# Shaping a minibinder for ribosomal protein L17

The target was 50S ribosomal protein L17 from Desulfobaculum.

Target sequence: MSQKQAGIGRDFVRRYANYRPMIKQLLFQGTLNTSEEKAQEIQFVVNRLVSLAVDNSDPSRRQAYLYLNDNRALNLLFNQVGQCCTEENGSYLRVEPVGCPEGASCMSRLTLPGAGHPFGH

Starting binder sequence: NILEKMIEKVQAIQLKINFKLAVLDYIIRQLKYHFDTNDPKVKKILKKIRKISKKYNKEFEELSEIVEDLEELLAEQ

Modelled complex:
């Protein structure tokens, strides 16, 4: 019954569009605070992106670009994050609960080690 | 204009494939983390998942070729 909800088919592309800026924030800043529900879906995409960067092939770059649609983010992913990622507990991301305000959604902080501000050259 | 809309539609299909690949990657990572990868049962499951992932990756690349062909037609305008 729930498999054929009209909203699910229409929502895939829209959800990707909404998640893309949040994923880029995670890459550029190293952390992201978001609702627990969004954090779960974002984890799937980010872990895929890191795996693509570790593979570091032309097909992998094409797939990652479709997710990111941003050459600056793509280069950060492949040149920095893919070089120093650490997989813990079956994920490249660290997830920390940050609170459930009364009457509001529970929030999580995502941390991607190796992302954010690089130390200089 | 119509070619640009067709390109957007093909890329929407590619995006859906990417999400399926992301879920399959998650399953592979969880199997490797929680189970002994030398276990024949685990190896068999991983082989099946990787076979499906290979099919999705091939489909993604074929759709990329279609997008390139459509972009060439657009450039002839």
């Amino acid at each position: 019954m729930s498999q054929k909800q009209a909203g699910i088919g229409r929502d895939f592309v829209r959800r990707y569009a909404n998640y893309r800026p949040m994923i880029k924030q995670l890459l550029f800043q190293g952390t992201l605070n978001t609702s627990e529900e969004k954090a779960q879906e974002i984890q799937f995409v980010v872990n895929r992106l890191v795996s693509l960067a570790v593979d570091n092939s032309d097909p992998s770059r094409r797939q990652a670009y479709l997710y990111l649609n941003d050459n600056r983010a793509l280069n950060l992913l492949f040149n920095q994050v893919g070089q120093c990622c650490t997989e813990e507990n079956g994920s490249y991301l660290r997830v920390e609960p940050v609170g459930c305000p009364e009457g509001a959604s529970c929030m999580s902080r995502l941390t991607l080690p190796g992302a954010g501000h690089p130390f200089g050259h | 204009n119509i070619l640009e809309k067709m390109i957007e539609k093909v890329q929407a299909i590619q995006l859906k494939i990417n999400f399926k690949l992301a879920v399959l990657d998650y399953i592979i990572r969880q199997l490797k983390y929680h189970f002994d990868t030398n276990d024949p049962k685990v190896k068999k499951i991983l082989k099946k998942i990787r076979k499906i992932s290979k099919k999705y990756n091939k489909e993604f690349e074929e759709l990329s070729e279609i997008v390139e062909d459509l972009e060439e037609l657009l450039a002839e305008q």

Every structure and binding outcome here was predicted by computation, not measured.

## Trial 1

The first change put tyrosine in place of the binder's Phe19, which rested against the target's Tyr16 and Val45. The result was predicted to be a far looser binder than the starting design, which remained the template, the best design so far and the basis for the next trial.

No reliable pose emerged. Tyrosine adds only a hydroxyl, so this site may tolerate a buried polar group poorly, or lack room for it.

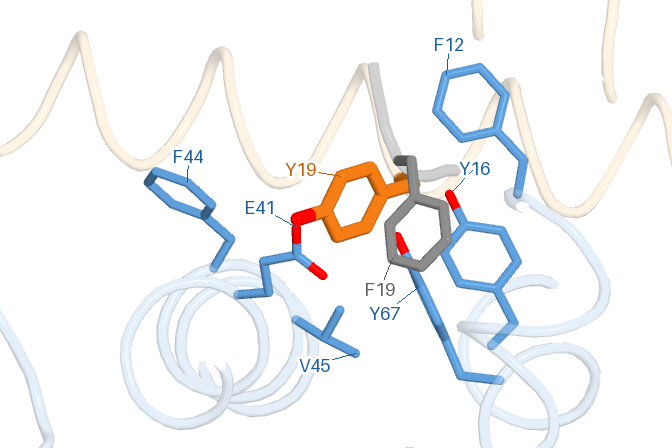
Tyrosine (orange) in place of Phe19 (gray), laid onto the template's pose, with target residues including Tyr16 and Val45 in blue. Only one of the repeated predictions is pictured each time, with dashes for its possible hydrogen bonds; the discussion ignores those that don't recur across predictions.

## Trial 2

Tryptophan replaced Lys16, tyrosine Leu21, threonine Gln30 and isoleucine Phe60. On the target, the old residues had touched Phe12, Arg48, the Gly90 backbone and the patch around Gln63, respectively. Under these changes, the modelled interface became much weaker.

Trp16 spread over the target's Ile8, Gly9 and Phe12, and Tyr21 stayed on Arg48, but Thr30 lost the backbone hydrogen bond and Ile60 only grazed Gln63. The losses may have outweighed the added packing.

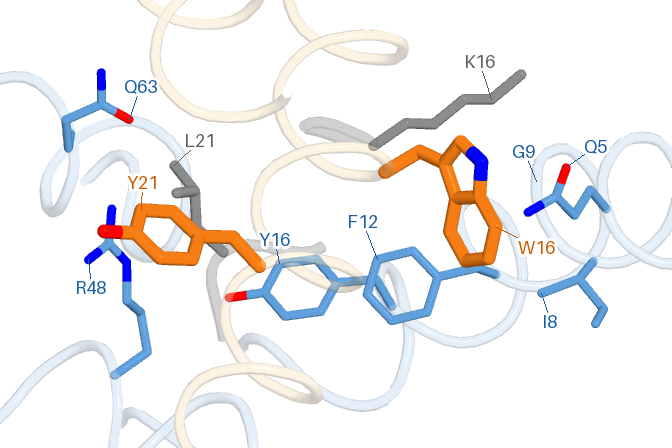
Tryptophan in place of Lys16 and tyrosine in place of Leu21, with the target's Ile8, Phe12 and Arg48.

## Trial 3

This trial put tyrosine in place of Lys16, leucine in place of Tyr26 and glutamine in place of Glu61. Their target partners had been Phe12, Phe44 and, through a salt bridge, Arg62. The combination sharply weakened predicted binding.

The binder could not be placed with confidence, leaving no contacts to show which change mattered.

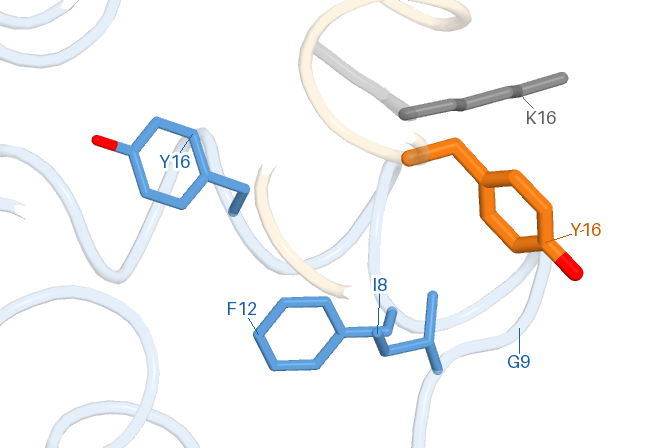
Tyrosine in place of Lys16, with the target's Ile8, Gly9, Phe12 and Tyr16.

## Trial 4

Arginine replaced Gln11, glutamate replaced Ala12, and isoleucine replaced both Leu15 and Phe60. Ala12 had no lasting partner, while the others all touched the target's Leu66. This variant was expected to bind about as well as the template, and was not kept.

Arg11 made no stable contact, Glu12 met the target's Val13, Ile15 lay against Phe12 and Tyr16, and Ile60 held only Gln63. Gains and losses plausibly cancelled.

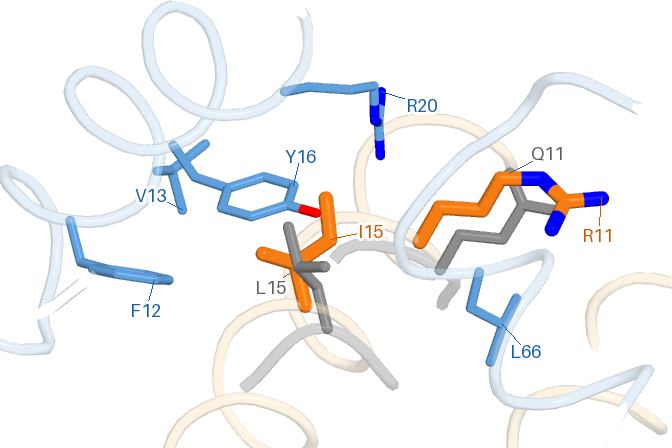
Isoleucine in place of Leu15 and arginine in place of Gln11, with the target's Phe12, Tyr16 and Leu66.

## Trial 5

Next came glutamate in place of Lys9, which had no consistent contact with the target. Binding rose, according to the model, and this design became the template.

Glu9 stayed clear of the target too, so contacts did not explain the gain. A negative charge may have better suited the target's arginine-rich face from a distance.

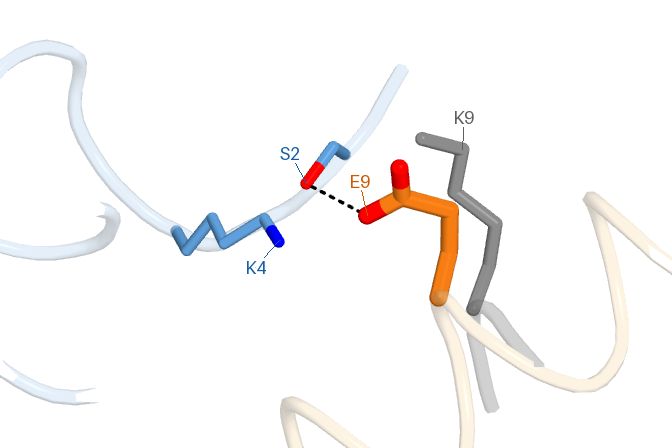
Glutamate in place of Lys9, with the target's Ser2 and Lys4.

## Trial 6

Leucine replaced Met6, proline Lys16 and isoleucine Asn18. Met6 had no regular partner, Lys16 touched the target's Phe12, and Asn18 hydrogen-bonded to its Gln63 backbone and Tyr67. The resulting binder was predicted to be tighter, and all three changes were carried forward.

Leu6 remained off the interface, Pro16 met the target's Val13, and Ile18 settled against Gln63 and Leu66. A nonpolar side chain probably suited that patch, although this trial alone could not assign the credit.

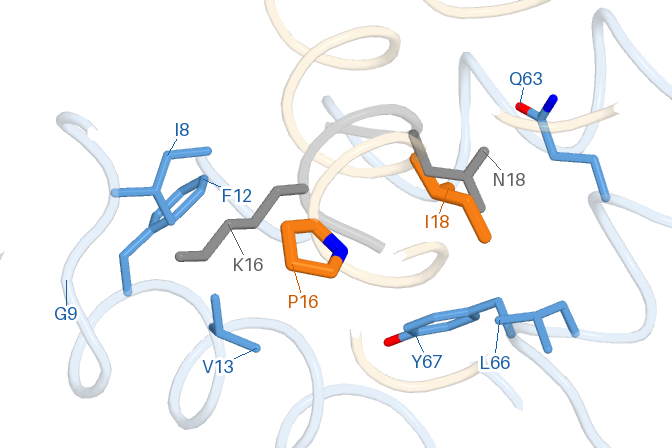
Isoleucine in place of Asn18 and proline in place of Lys16, with the target's Val13, Gln63 and Leu66.

## Trial 7

Methionine replaced Ile18, valine both Phe19 and Leu21, and serine Asp25. Ile18 had touched the target's Gln63 and Leu66, Phe19 the hydrophobic patch around Phe12, and the other two Arg48. With these changes, the computed interface became far weaker.

Met18 reached the target's Leu49, Val19 covered less of the patch, and Val21 stayed on Arg48, which Ser25 only brushed. Losing both an aromatic ring and a salt bridge was a likely cause.

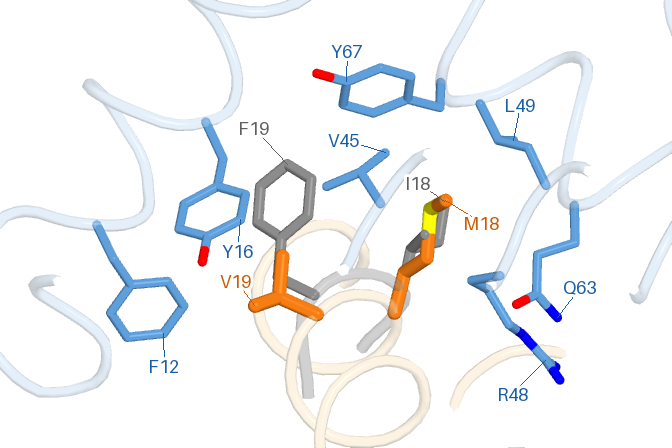
Valine in place of Phe19 and methionine in place of Ile18, with the target's Phe12, Tyr16 and Leu49.

## Trial 8

Isoleucine replaced Gln11, glutamine Pro16, and threonine both Tyr33 and Phe60. Their respective target partners had been Leu66, Val13, Asn89 and the patch around Gln63. Together the changes improved predicted binding and entered the template.

Gln16 lay against the target's Phe12 and Thr33 against Asn89, while Ile11 and Thr60 made little or no contact. Removing a mid-helix proline may have steadied the binder's first helix, but that change was never tested alone.

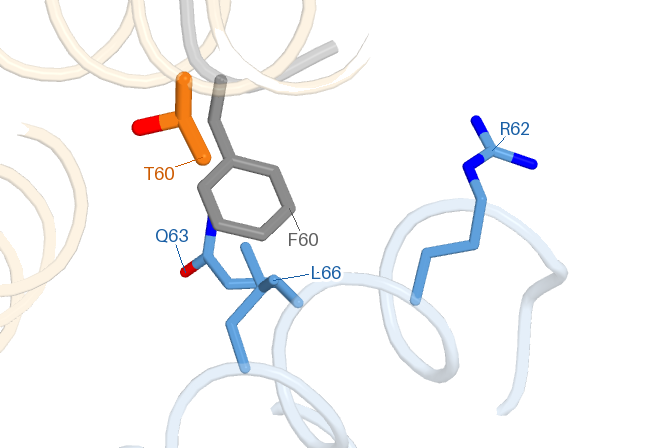
Threonine in place of Phe60, with the target's Arg62, Gln63 and Leu66.

## Trial 9

Arginine went in place of Ala12, asparagine in place of Leu15 and methionine in place of Leu21. The alanine had skimmed the target's Val13, and the leucines had leaned on Tyr16 and Arg48. This variant was expected to bind far worse.

It had no dependable pose. One possible reason was that polar Asn15 made a poor partner for the target's Tyr16 ring.

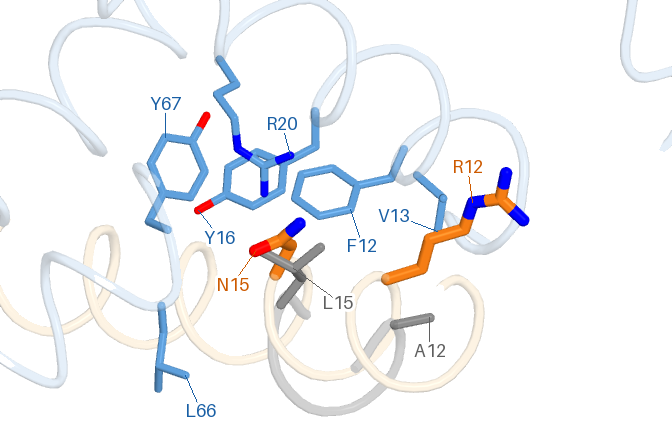
Asparagine in place of Leu15 and arginine in place of Ala12, with the target's Val13, Tyr16 and Arg20.

## Trial 10

Glutamate was tried in place of Leu15, the binder's contact with the target's Tyr16. Binding dropped steeply, according to the model.

Glu15 formed a salt bridge with the target's Arg20 but left Tyr16, and the binder's Ile18 slipped off Gln63. An ion pair apparently could not repay the lost hydrophobic packing, which fitted the tolerance of isoleucine here in trial 4.

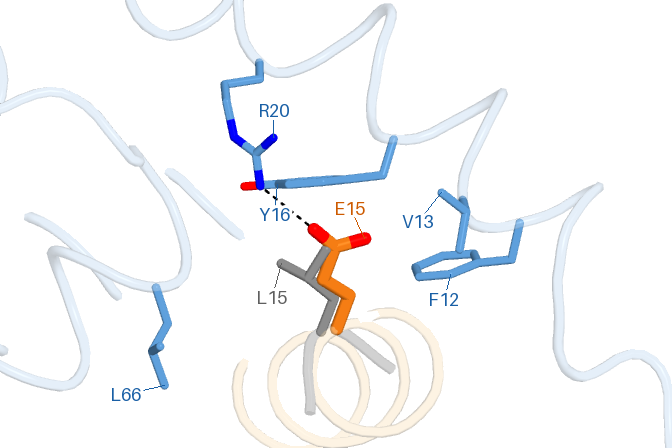
Glutamate in place of Leu15, with the target's Tyr16 and Arg20.

## Trial 11

This trial put arginine in place of Thr33, which sat against Asn89 in a target loop. The result was predicted to be about as tight as the template, so threonine stayed.

Arg33 kept that contact and added a hydrogen bond to the Asn89 backbone. At the interface's edge, competition from water may have made that bond worth little.

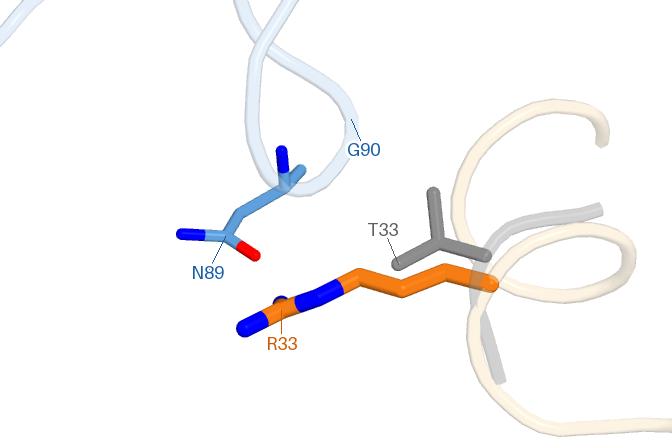
Arginine in place of Thr33, with the target's Asn89 and Gly90.

## Trial 12

Lysine replaced Leu21, proline Ala22, arginine Tyr26 and histidine Asn57. Between them, the first three had covered the target's Phe44 and Arg48, while Asn57 hydrogen-bonded to Arg48 and Gln63. Under these changes, the predicted interface became much weaker.

No trustworthy pose was found. Proline could have distorted the helix, and the new positive charges could have repelled the target's Arg48.

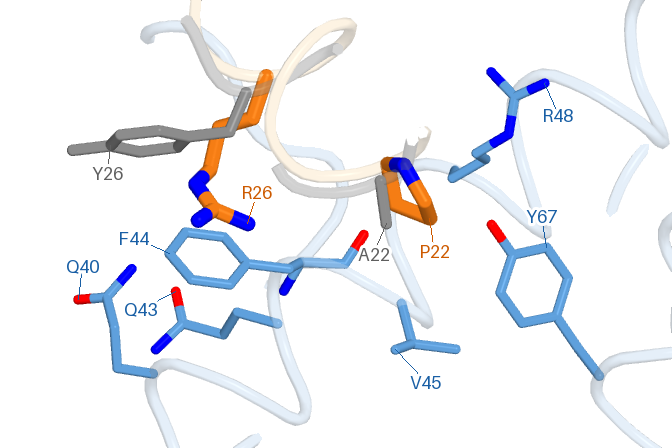
Proline in place of Ala22 and arginine in place of Tyr26, laid onto the template's pose, with the target's Phe44 and Arg48.

## Trial 13

Tryptophan went in place of Val23, which touched the target's Phe44. The change greatly weakened modelled binding.

Trp23 still reached Phe44, but the binder's Gln16 lost the target's Phe12, and its Arg29 lost a hydrogen bond to Ser51. The bulky ring probably disturbed the fit along the helix.

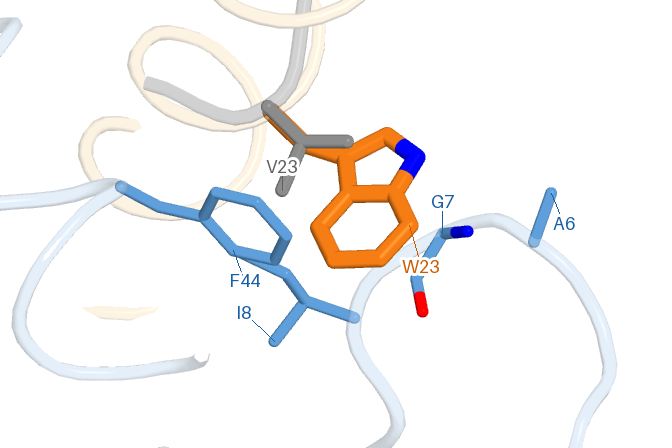
Tryptophan in place of Val23, with the target's Ile8 and Phe44.

## Trial 14

Asparagine returned in place of Ile18, which nestled among the target's Gln63, Leu66 and Tyr67. The variant was computed to bind far worse.

Asn18 kept the packing and backbone hydrogen bond with Tyr67 but gave up Gln63 and Leu66. This reversal isolated one change from trial 6, suggesting that isoleucine's nonpolar packing mattered in its own right.

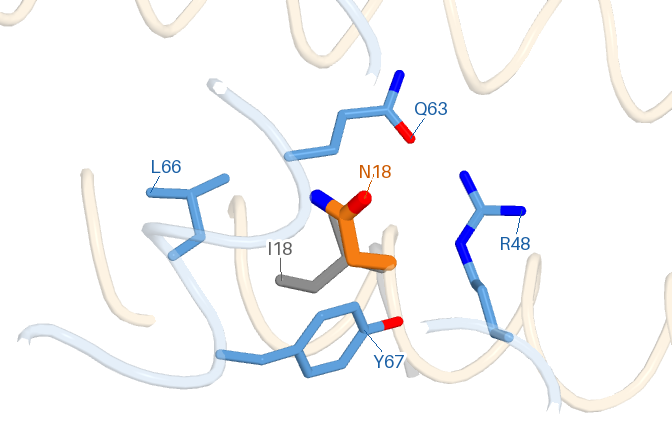
Asparagine in place of Ile18, with the target's Gln63, Leu66 and Tyr67.

## Trial 15

Phenylalanine was tried in place of both Gln14 and Leu21, with glutamine in place of Glu61. Their target partners had been Leu66, Arg48 and Arg62. Binding fell sharply in the model.

The pose was too uncertain to explain why. As in trial 3, removing the Glu61 salt bridge was one suspect among several.

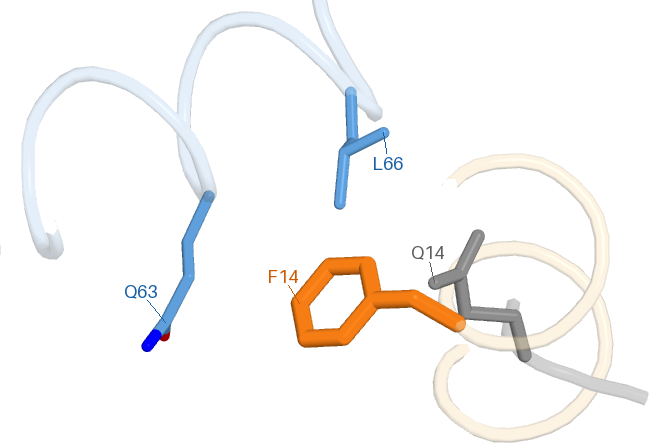
Phenylalanine in place of Gln14, with the target's Gln63 and Leu66.

## Trial 16

Asparagine replaced Gln16, threonine both Ile18 and Tyr26, and phenylalanine Gln30. The old residues had touched the target's Phe12, the patch around Leu66, Phe44 and, faintly, Asn89. The resulting binder was predicted to be far looser.

Asn16 and Phe30 found no lasting partners, and Thr18 missed the target's Leu66, though Thr26 still met Phe44. The smaller side chains likely left the hydrophobic surface less well covered.

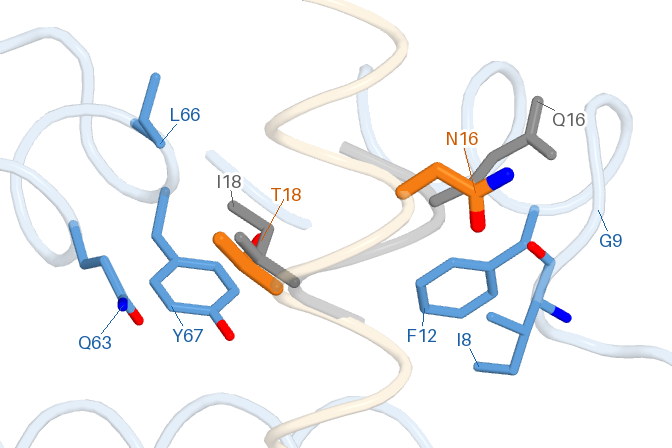
Threonine in place of Ile18 and asparagine in place of Gln16, with the target's Phe12, Leu66 and Tyr67.

## Trial 17

Asparagine again replaced Gln16, and leucine replaced both Ile18 and Ala22. Gln16 had touched the target's Phe12, Ile18 the Leu66 patch, and Ala22 both Phe44 and Arg48. With these changes, the modelled interface became much weaker.

Asn16 only grazed the target's Val13, and Leu18 kept isoleucine's partners. Leu22 reached Phe12, Val45, Arg48 and Tyr67 on the target, but the pose shifted, suggesting that it was too large for alanine's space.

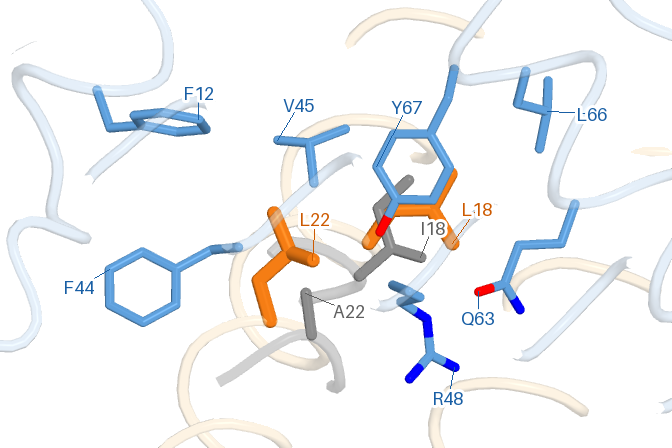
Leucine in place of Ala22 and Ile18, with the target's Phe44, Val45, Arg48 and Tyr67.

## Trial 18

Valine replaced Ile18, tryptophan Phe19, tyrosine Leu21 and glutamate Asn57. Ile18 had occupied the target's Leu66 patch, Phe19 had met Phe12, Glu41 and Val45, and the other two had shared Arg48. The set severely weakened predicted binding.

No convincing pose was available to interpret. Tryptophan may have overfilled phenylalanine's site, though any of the changes could have contributed.

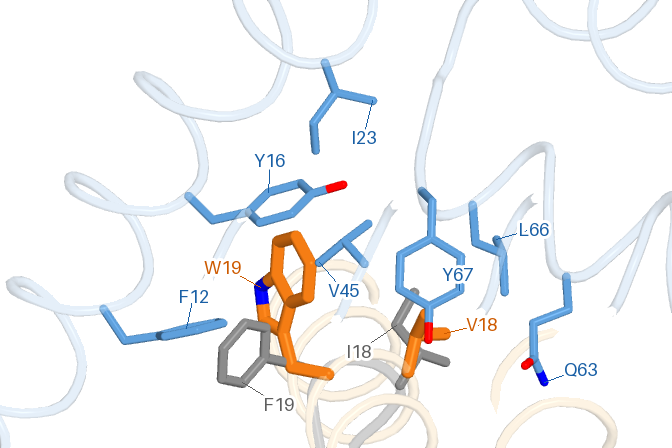
Tryptophan in place of Phe19 and valine in place of Ile18, laid onto the template's pose, with the target's Phe12, Val45 and Leu66.

## The final design

The best design was the template from trial 8, predicted to bind far better than the start. It carried Leu6, Glu9, Ile11, Gln16, Ile18, Thr33 and Thr60, and its interface was modelled with confidence.

Final binder sequence: NILEKLIEEVIAIQLQIIFKLAVLDYIIRQLKTHFDTNDPKVKKILKKIRKISKKYNKETEELSEIVEDLEELLAEQ

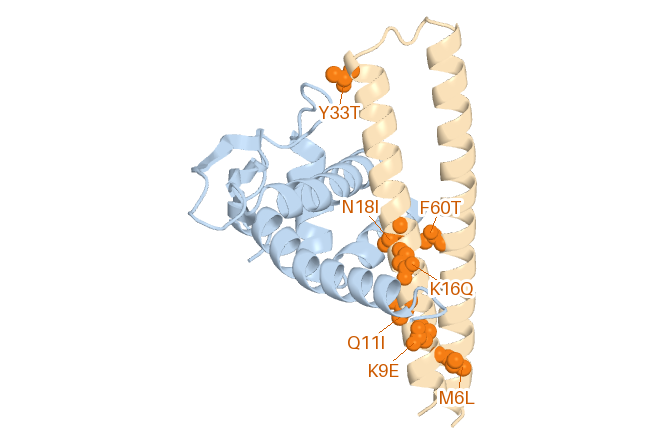
The final complex, with the target in pale blue, the binder in pale orange and side chains that differ from the start as orange spheres.

## What this target wants

The predictions favored a closely fitted hydrophobic stripe along the binder's first helix: Leu15 on the target's Tyr16, Ile18 among Gln63, Leu66 and Tyr67, and Phe19 against Phe12, Glu41 and Val45. A more polar residue at any of these three positions was enough to cause a large predicted loss. Beside the target's Phe44, they favored the binder's small Ala22 and Val23 and its aromatic Tyr26, although only Val23 was tested alone.

Around that core, the preferred design kept salt bridges from the binder's Asp25, Arg29 and Glu61 to the target's Arg48, Glu87 and Arg62, respectively, though their separate worth was not tested. Away from the contacts, glutamate was favored over lysine at binder position 9.

The predictions argued against polar groups in the core, extra bulk where the helix lay close to the target, and trading hydrophobic packing for a new salt bridge.